The target was the ubiquitin-like protein ATG12 from Mesangiospermae.

Target sequence: MAAKSPNSARKVVVHLRATGDAPILKQAKFKILGTDKFAKVIDFLRRQLHRDTLFVYVNSAFSPNPDESVIDLYDNFGFDGKLVVNYACSMAWG

Starting binder sequence: SNMRKFLLRERIRILKEQYEDVLEIIFKFMMGGGVPQSIIEKLQALSRALDAMIQETKRELNQ

All structures and effects here came from predicting and comparing interfaces, not from measurement.

## Candidate 1: E20D and F27S

With E20D and F27S, both in the binder's first helix, the modelled interface improved. Binder F27 had rested against target F30, I32, K40 and F44. The much smaller serine touched target F30 and K31 and hydrogen-bonded to the K31 backbone, while binder M31 gained packing against target F30 and I32 and lost it against R47. The shorter D20 kept a salt bridge to target K31 but no longer packed against it or V13.

Removing the ring may have let the helix settle against the target's strand, though this pair alone could not show which mutation helped. The candidate became the incumbent, the best design so far and the base for further mutations.

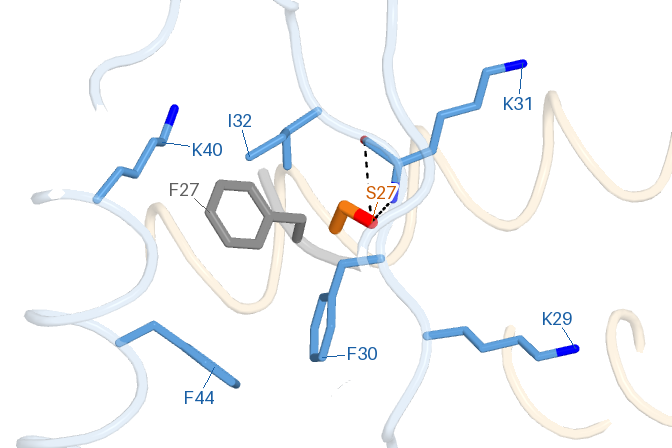
F27S, with the old side chain in gray, the new one in orange and target residues including F30, K31, I32 and F44 in blue. Dashes in these pictures mark polar contacts in a single prediction; the text follows the consensus of the predictions, so the two can differ.

## Candidate 2: M30I

M30I, in the first helix, made the modelled interface deteriorate sharply and was discarded. The methionine had lain against target Q27, F30 and F44, but the mutant could not be placed reliably on the target. Isoleucine is also hydrophobic, so its shorter reach and branching near the backbone were plausible causes.

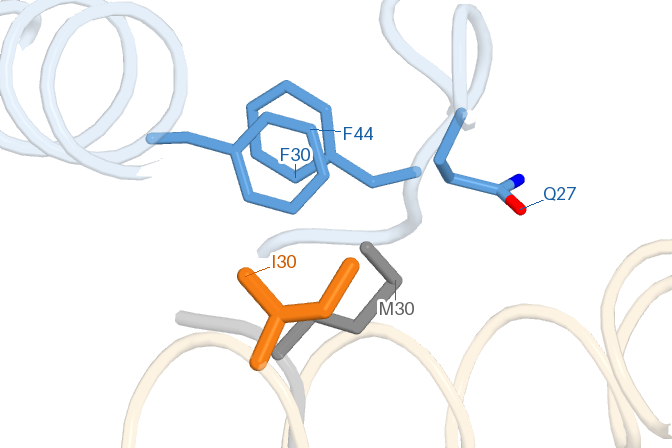
Binder M30I beside target Q27, F30 and F44.

## Candidate 3: D20E

D20E restored the original glutamate, and the modelled interface improved. Aspartate had offered only a salt bridge to target K31. Glutamate, one carbon longer, kept that bridge and also packed against target V13 and K31, although binder L23 and S27 lost their packing against K31.

This new incumbent differed from the start only by F27S, so the net gain belonged to the serine. Undoing half of a double mutation had shown that the other half was masking a cost.

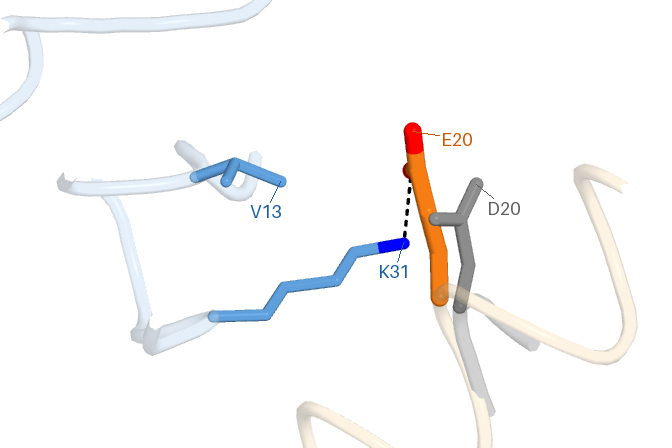
Binder D20E with target V13 and K31.

## Candidate 4: Y19F and L23F

The modelled interface deteriorated when Y19F and L23F were introduced into the first helix. Binder position 19 lost its faint contact with target K29. Where L23 had met only that lysine, F23 spread over target V13, K29, F30 and K31. However, binder E20 stopped packing against target V13 and K31, and binder I26 lost target Q27. The larger ring may have displaced useful neighbours, but the two mutations were not separated, and neither was kept.

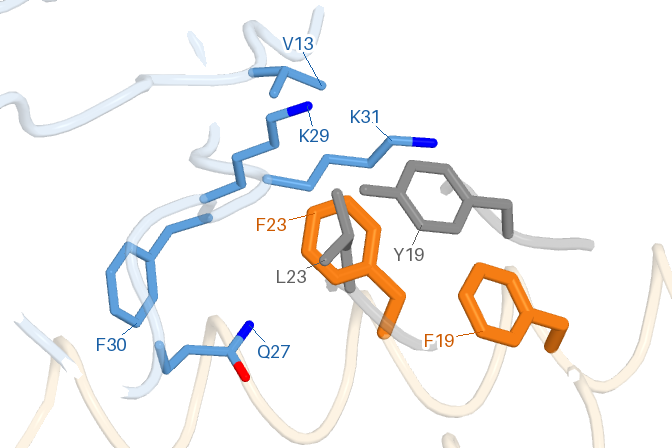
Binder L23F and Y19F near target V13, Q27, K29, F30 and K31.

## Candidate 5: V22I

V22I left the modelled interface essentially unchanged. Neither valine nor isoleucine at this first-helix position made a consistent contact with the target, so the added carbon probably had nothing to act on. The incumbent retained V22.

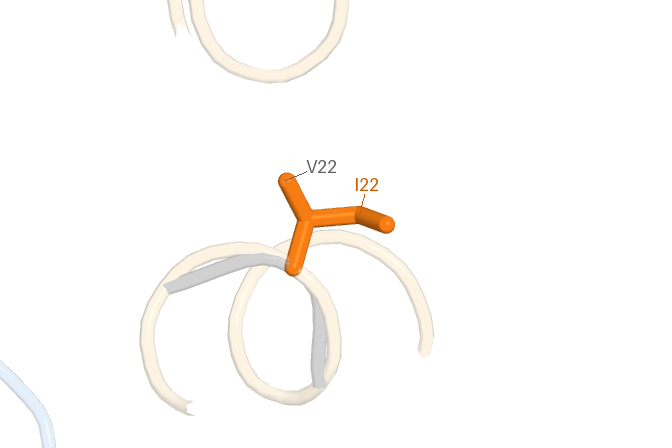
Binder V22I, with no target residue near enough to be drawn.

## Candidate 6: E24D and M30W

Combining E24D and M30W in the first helix caused a large deterioration of the modelled interface, and both were dropped. Binder E24 had packed against target K11 and K31, with a salt bridge to K11, while binder M30 had met target Q27, F30 and F44. No dependable arrangement emerged for the mutant. Aspartate may have been too short to reach the lysines, tryptophan too bulky for the methionine's site, or both.

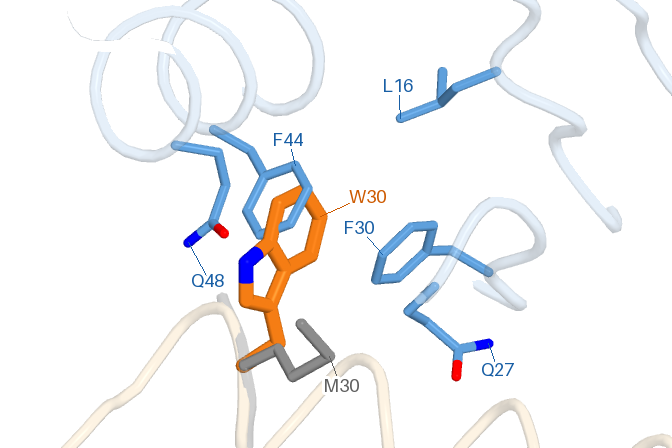
Binder M30W laid onto the earlier design's pose, with target L16, Q27, F30, F44 and Q48.

## Candidate 7: E24F

The modelled interface improved with E24F. Phenylalanine gave up the salt bridge to target K11, but still lay against K11 and K31 and also reached I32 and L33 on the target's strand. Elsewhere, binder Q44 lost its packing against target Q27.

A lysine has a long hydrocarbon stem beneath its charge, so two lysines beside isoleucine and leucine can offer a largely nonpolar surface. Covering that surface was apparently worth more than the ion pair. This candidate became the incumbent.

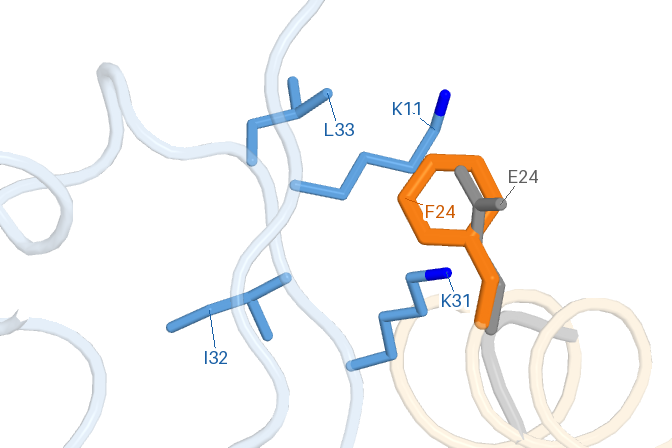
Binder E24F with target K11, K31, I32 and L33.

## Candidate 8: Y19E and L23A

Under Y19E and L23A, the modelled interface deteriorated greatly. Binder Y19 had grazed target K29 and L23 had leaned on it, whereas neither replacement held a lasting contact. Binder E20 also lost target V13, and binder I26 lost target Q27. Alanine may have been too small to support this stretch of the interface, though the new charge at 19 could have contributed. The incumbent stood.

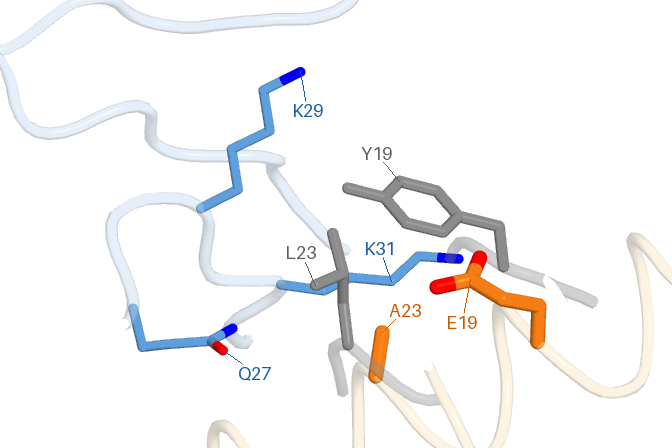
Binder L23A and Y19E near target Q27, K29 and K31.

## Candidate 9: M31Y

M31Y, in the first helix, led to a steep deterioration of the modelled interface and was rejected. The methionine had spanned target F30 and I32 on a strand and K40 and F44 on a helix, with a backbone hydrogen bond to target R47. Tyrosine touched only target K40, D43 and F44. Its rigid ring probably could not follow the flexible methionine into the space between strand and helix.

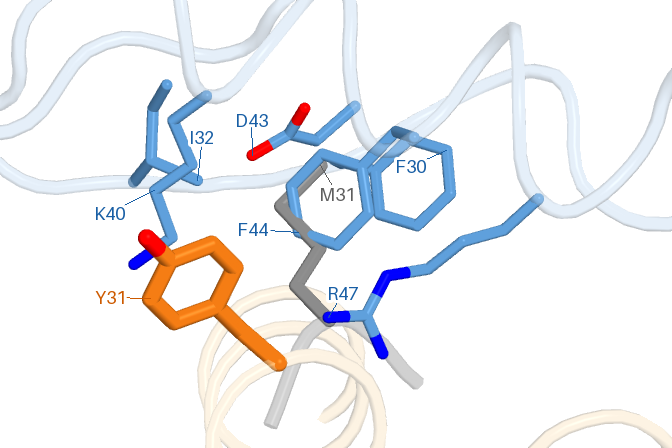
Binder M31Y among target F30, I32, K40, D43, F44 and R47.

## Candidate 10: Y19E and L46E

When Y19E was paired with L46E in the second helix, the modelled interface deteriorated. This time E19 formed a salt bridge with target K29, while binder position 46 had no stable target contact before or after. The contacts did not explain the loss, although replacing a leucine with a charge might have disturbed the binder's own packing. Neither mutation was carried forward.

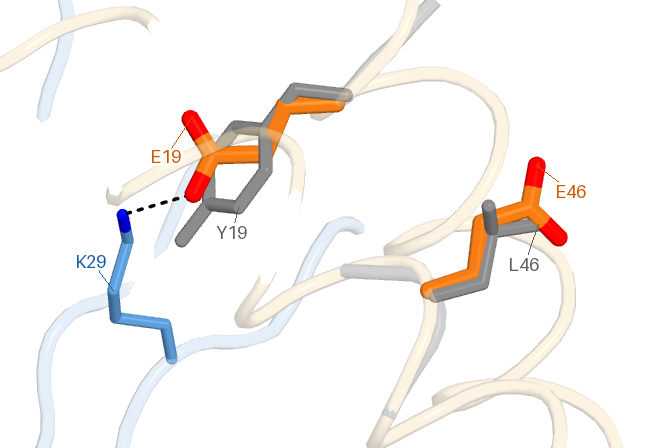
Binder Y19E and L46E, shown with target K29.

## Candidate 11: F24Y

The modelled interface held about level with F24Y. Tyrosine preserved the packing against target K11, K31 and L33, though not I32. This suggested that the aromatic ring was the useful feature and that a hydroxyl was tolerated without adding much. F24 stayed in the incumbent.

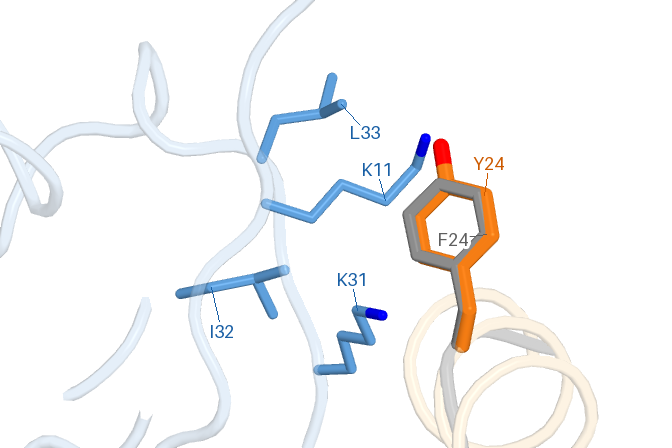
Binder F24Y beside target K11, K31, I32 and L33.

## Candidate 12: Q44Y

After Q44Y, in the second helix, the modelled interface deteriorated markedly. In the incumbent, the glutamine hydrogen-bonded to target Q27, whereas tyrosine merely rested against it. Binder I26 and M30 both lost contact with that residue, and M30 lost target F30 as well. The ring seemed to cost a polar bond while crowding the first helix away from its partners, so Q44 remained.

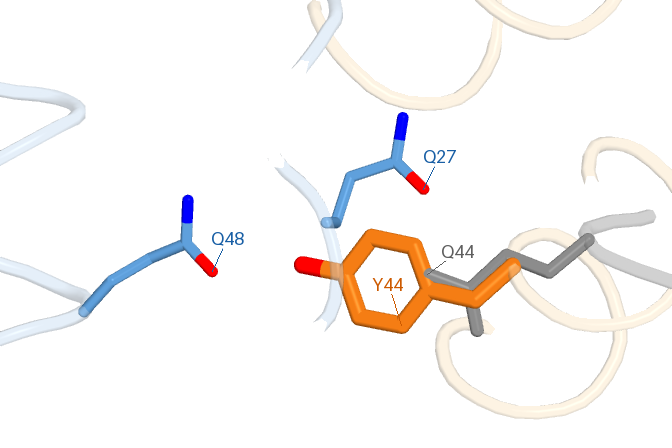
Binder Q44Y with target Q27 and Q48.

## Candidate 13: F24R

F24R produced a severe deterioration of the modelled interface and was not kept. Phenylalanine had covered target K11, K31, I32 and L33, while the arginine variant had no trustworthy placement. Glutamate, phenylalanine and tyrosine had all been accommodated here, so repulsion between arginine and the two target lysines was a reasonable inference.

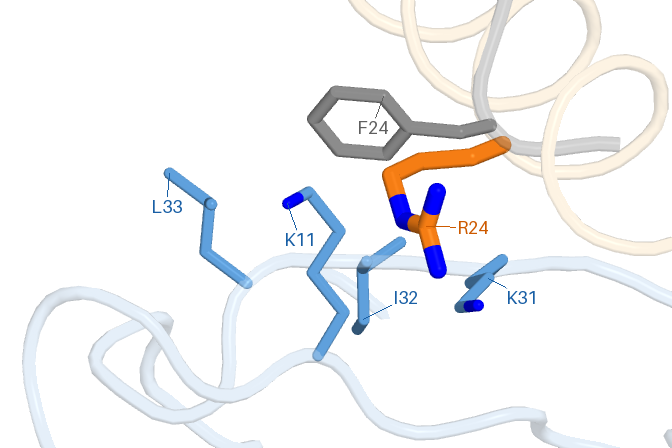
Binder F24R laid onto the earlier design's pose, with target K11, K31, I32 and L33.

## Candidate 14: E20I

The modelled interface deteriorated substantially with E20I. Isoleucine still touched target K31, but lost both the salt bridge to it and the packing against target V13. Read alongside the aspartate variant, this suggested that binder position 20 needed charge and reach together. Trading an acid for a hydrophobic side chain had helped at position 24, yet the lesson did not transfer one helical turn away. The incumbent kept E20.

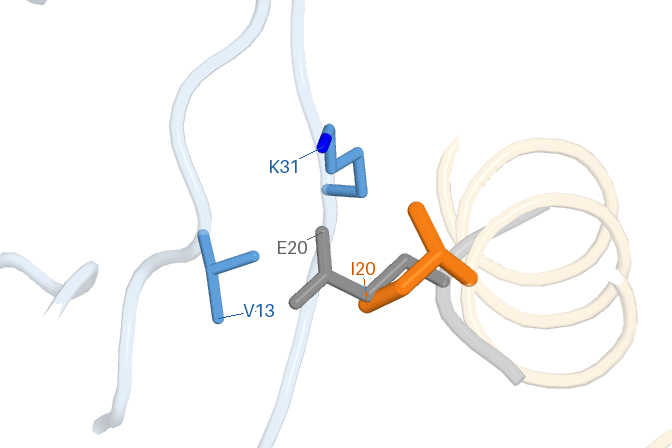
Binder E20I beside target V13 and K31.

## Candidate 15: S27E

S27E caused the modelled interface to deteriorate sharply. Glutamate reached target F30, I32 and F44 but lacked the serine's hydrogen bond to the target K31 backbone. Binder M30 lost target F30, and binder M31 lost target F30 and I32. New contacts, including a backbone-to-backbone hydrogen bond between binder L23 and target K31, did not compensate.

Like the original phenylalanine, glutamate probably took up room better used by the methionines, and it also brought a charge into nonpolar surroundings. S27 was retained.

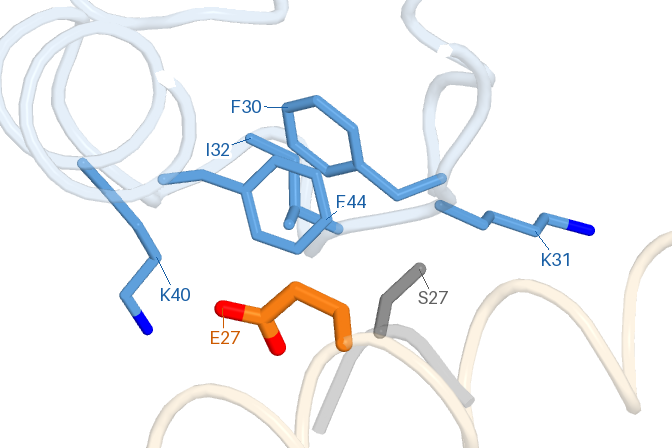
Binder S27E among target F30, K31, I32, K40 and F44.

## Candidate 16: I26T

With I26T in the first helix, the modelled interface deteriorated. Isoleucine had packed against target Q27, which threonine only brushed, and binder E20 lost its contact with target V13. The smaller, more polar side chain presumably offered too little surface to steady the helix there. The incumbent was unchanged.

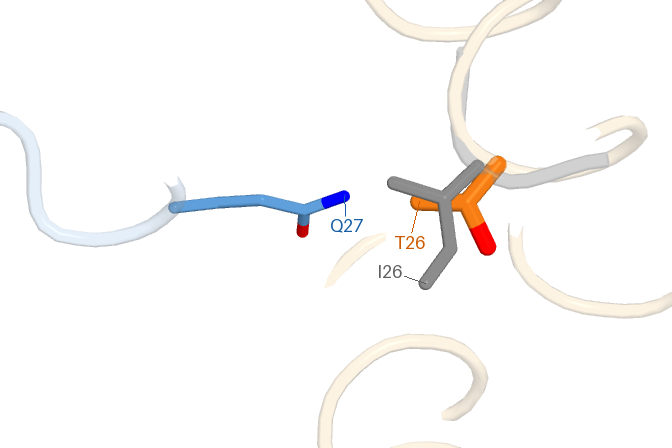
Binder I26T next to target Q27.

## Candidate 17: M31R

A large deterioration of the modelled interface followed M31R, which was set aside. The methionine had nestled against target F30, I32, K40 and F44, but the mutant's position was too uncertain to assign contacts. Arginine is also long and flexible, so the likelier problem was its positive charge in a hydrophobic site bordered by target K40 and R47.

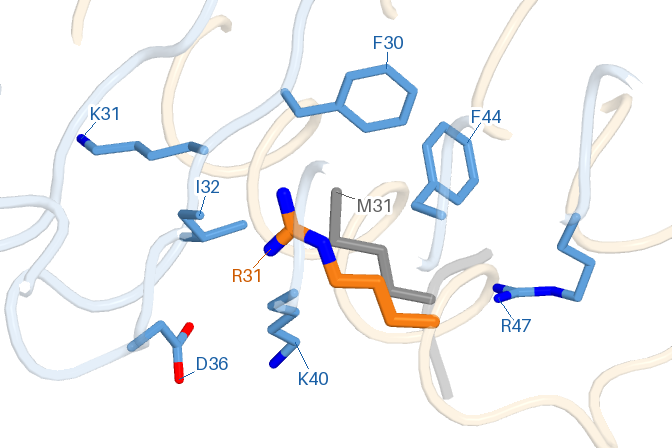
Binder M31R laid onto the earlier design's pose, with target residues including F30, I32, K40, F44 and R47.

## The final design

The best design overall was candidate 7, which carried E24F and F27S. Its modelled interface was greatly improved over the start and was predicted with confidence.

Final binder sequence: SNMRKFLLRERIRILKEQYEDVLFIISKFMMGGGVPQSIIEKLQALSRALDAMIQETKRELNQ

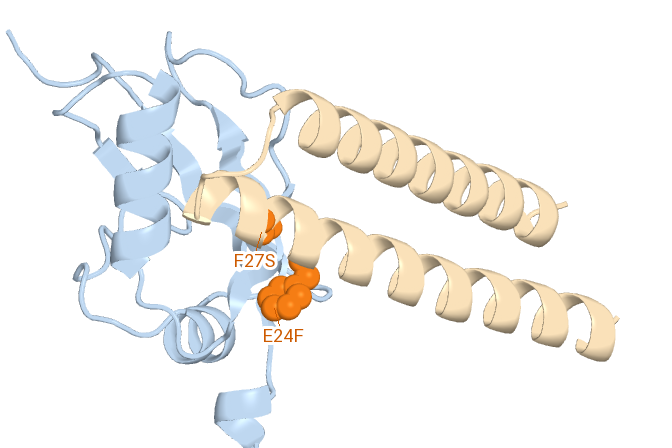
The whole final complex, with the target in pale blue, the binder in pale orange and the side chains changed by E24F and F27S as orange spheres.

## What the predictions favored

The binder's first helix carried most of the interface. At position 27, the predictions favored a small serine that bonded to the target K31 backbone and appeared to leave room for flexible methionines at 30 and 31. Together, those methionines covered target F30, I32 and F44. Binder position 24 did best with an aromatic ring over target K11, K31 and L33, and position 20 with a glutamate long enough to touch target V13 while pairing with K31. Support came from binder L23 against target K29, and from binder I26 and the hydrogen-bonding Q44 around target Q27.

The predictions argued against arginine at binder positions 24 and 31, large or charged side chains at 27, and branched or aromatic substitutes for the methionines. They also disfavored shortening or removing the acid at 20, a smaller polar residue at 26 and a bulky ring at 44. Leucine remained the safer choice at 23, although its larger and smaller replacements were tested only alongside other mutations.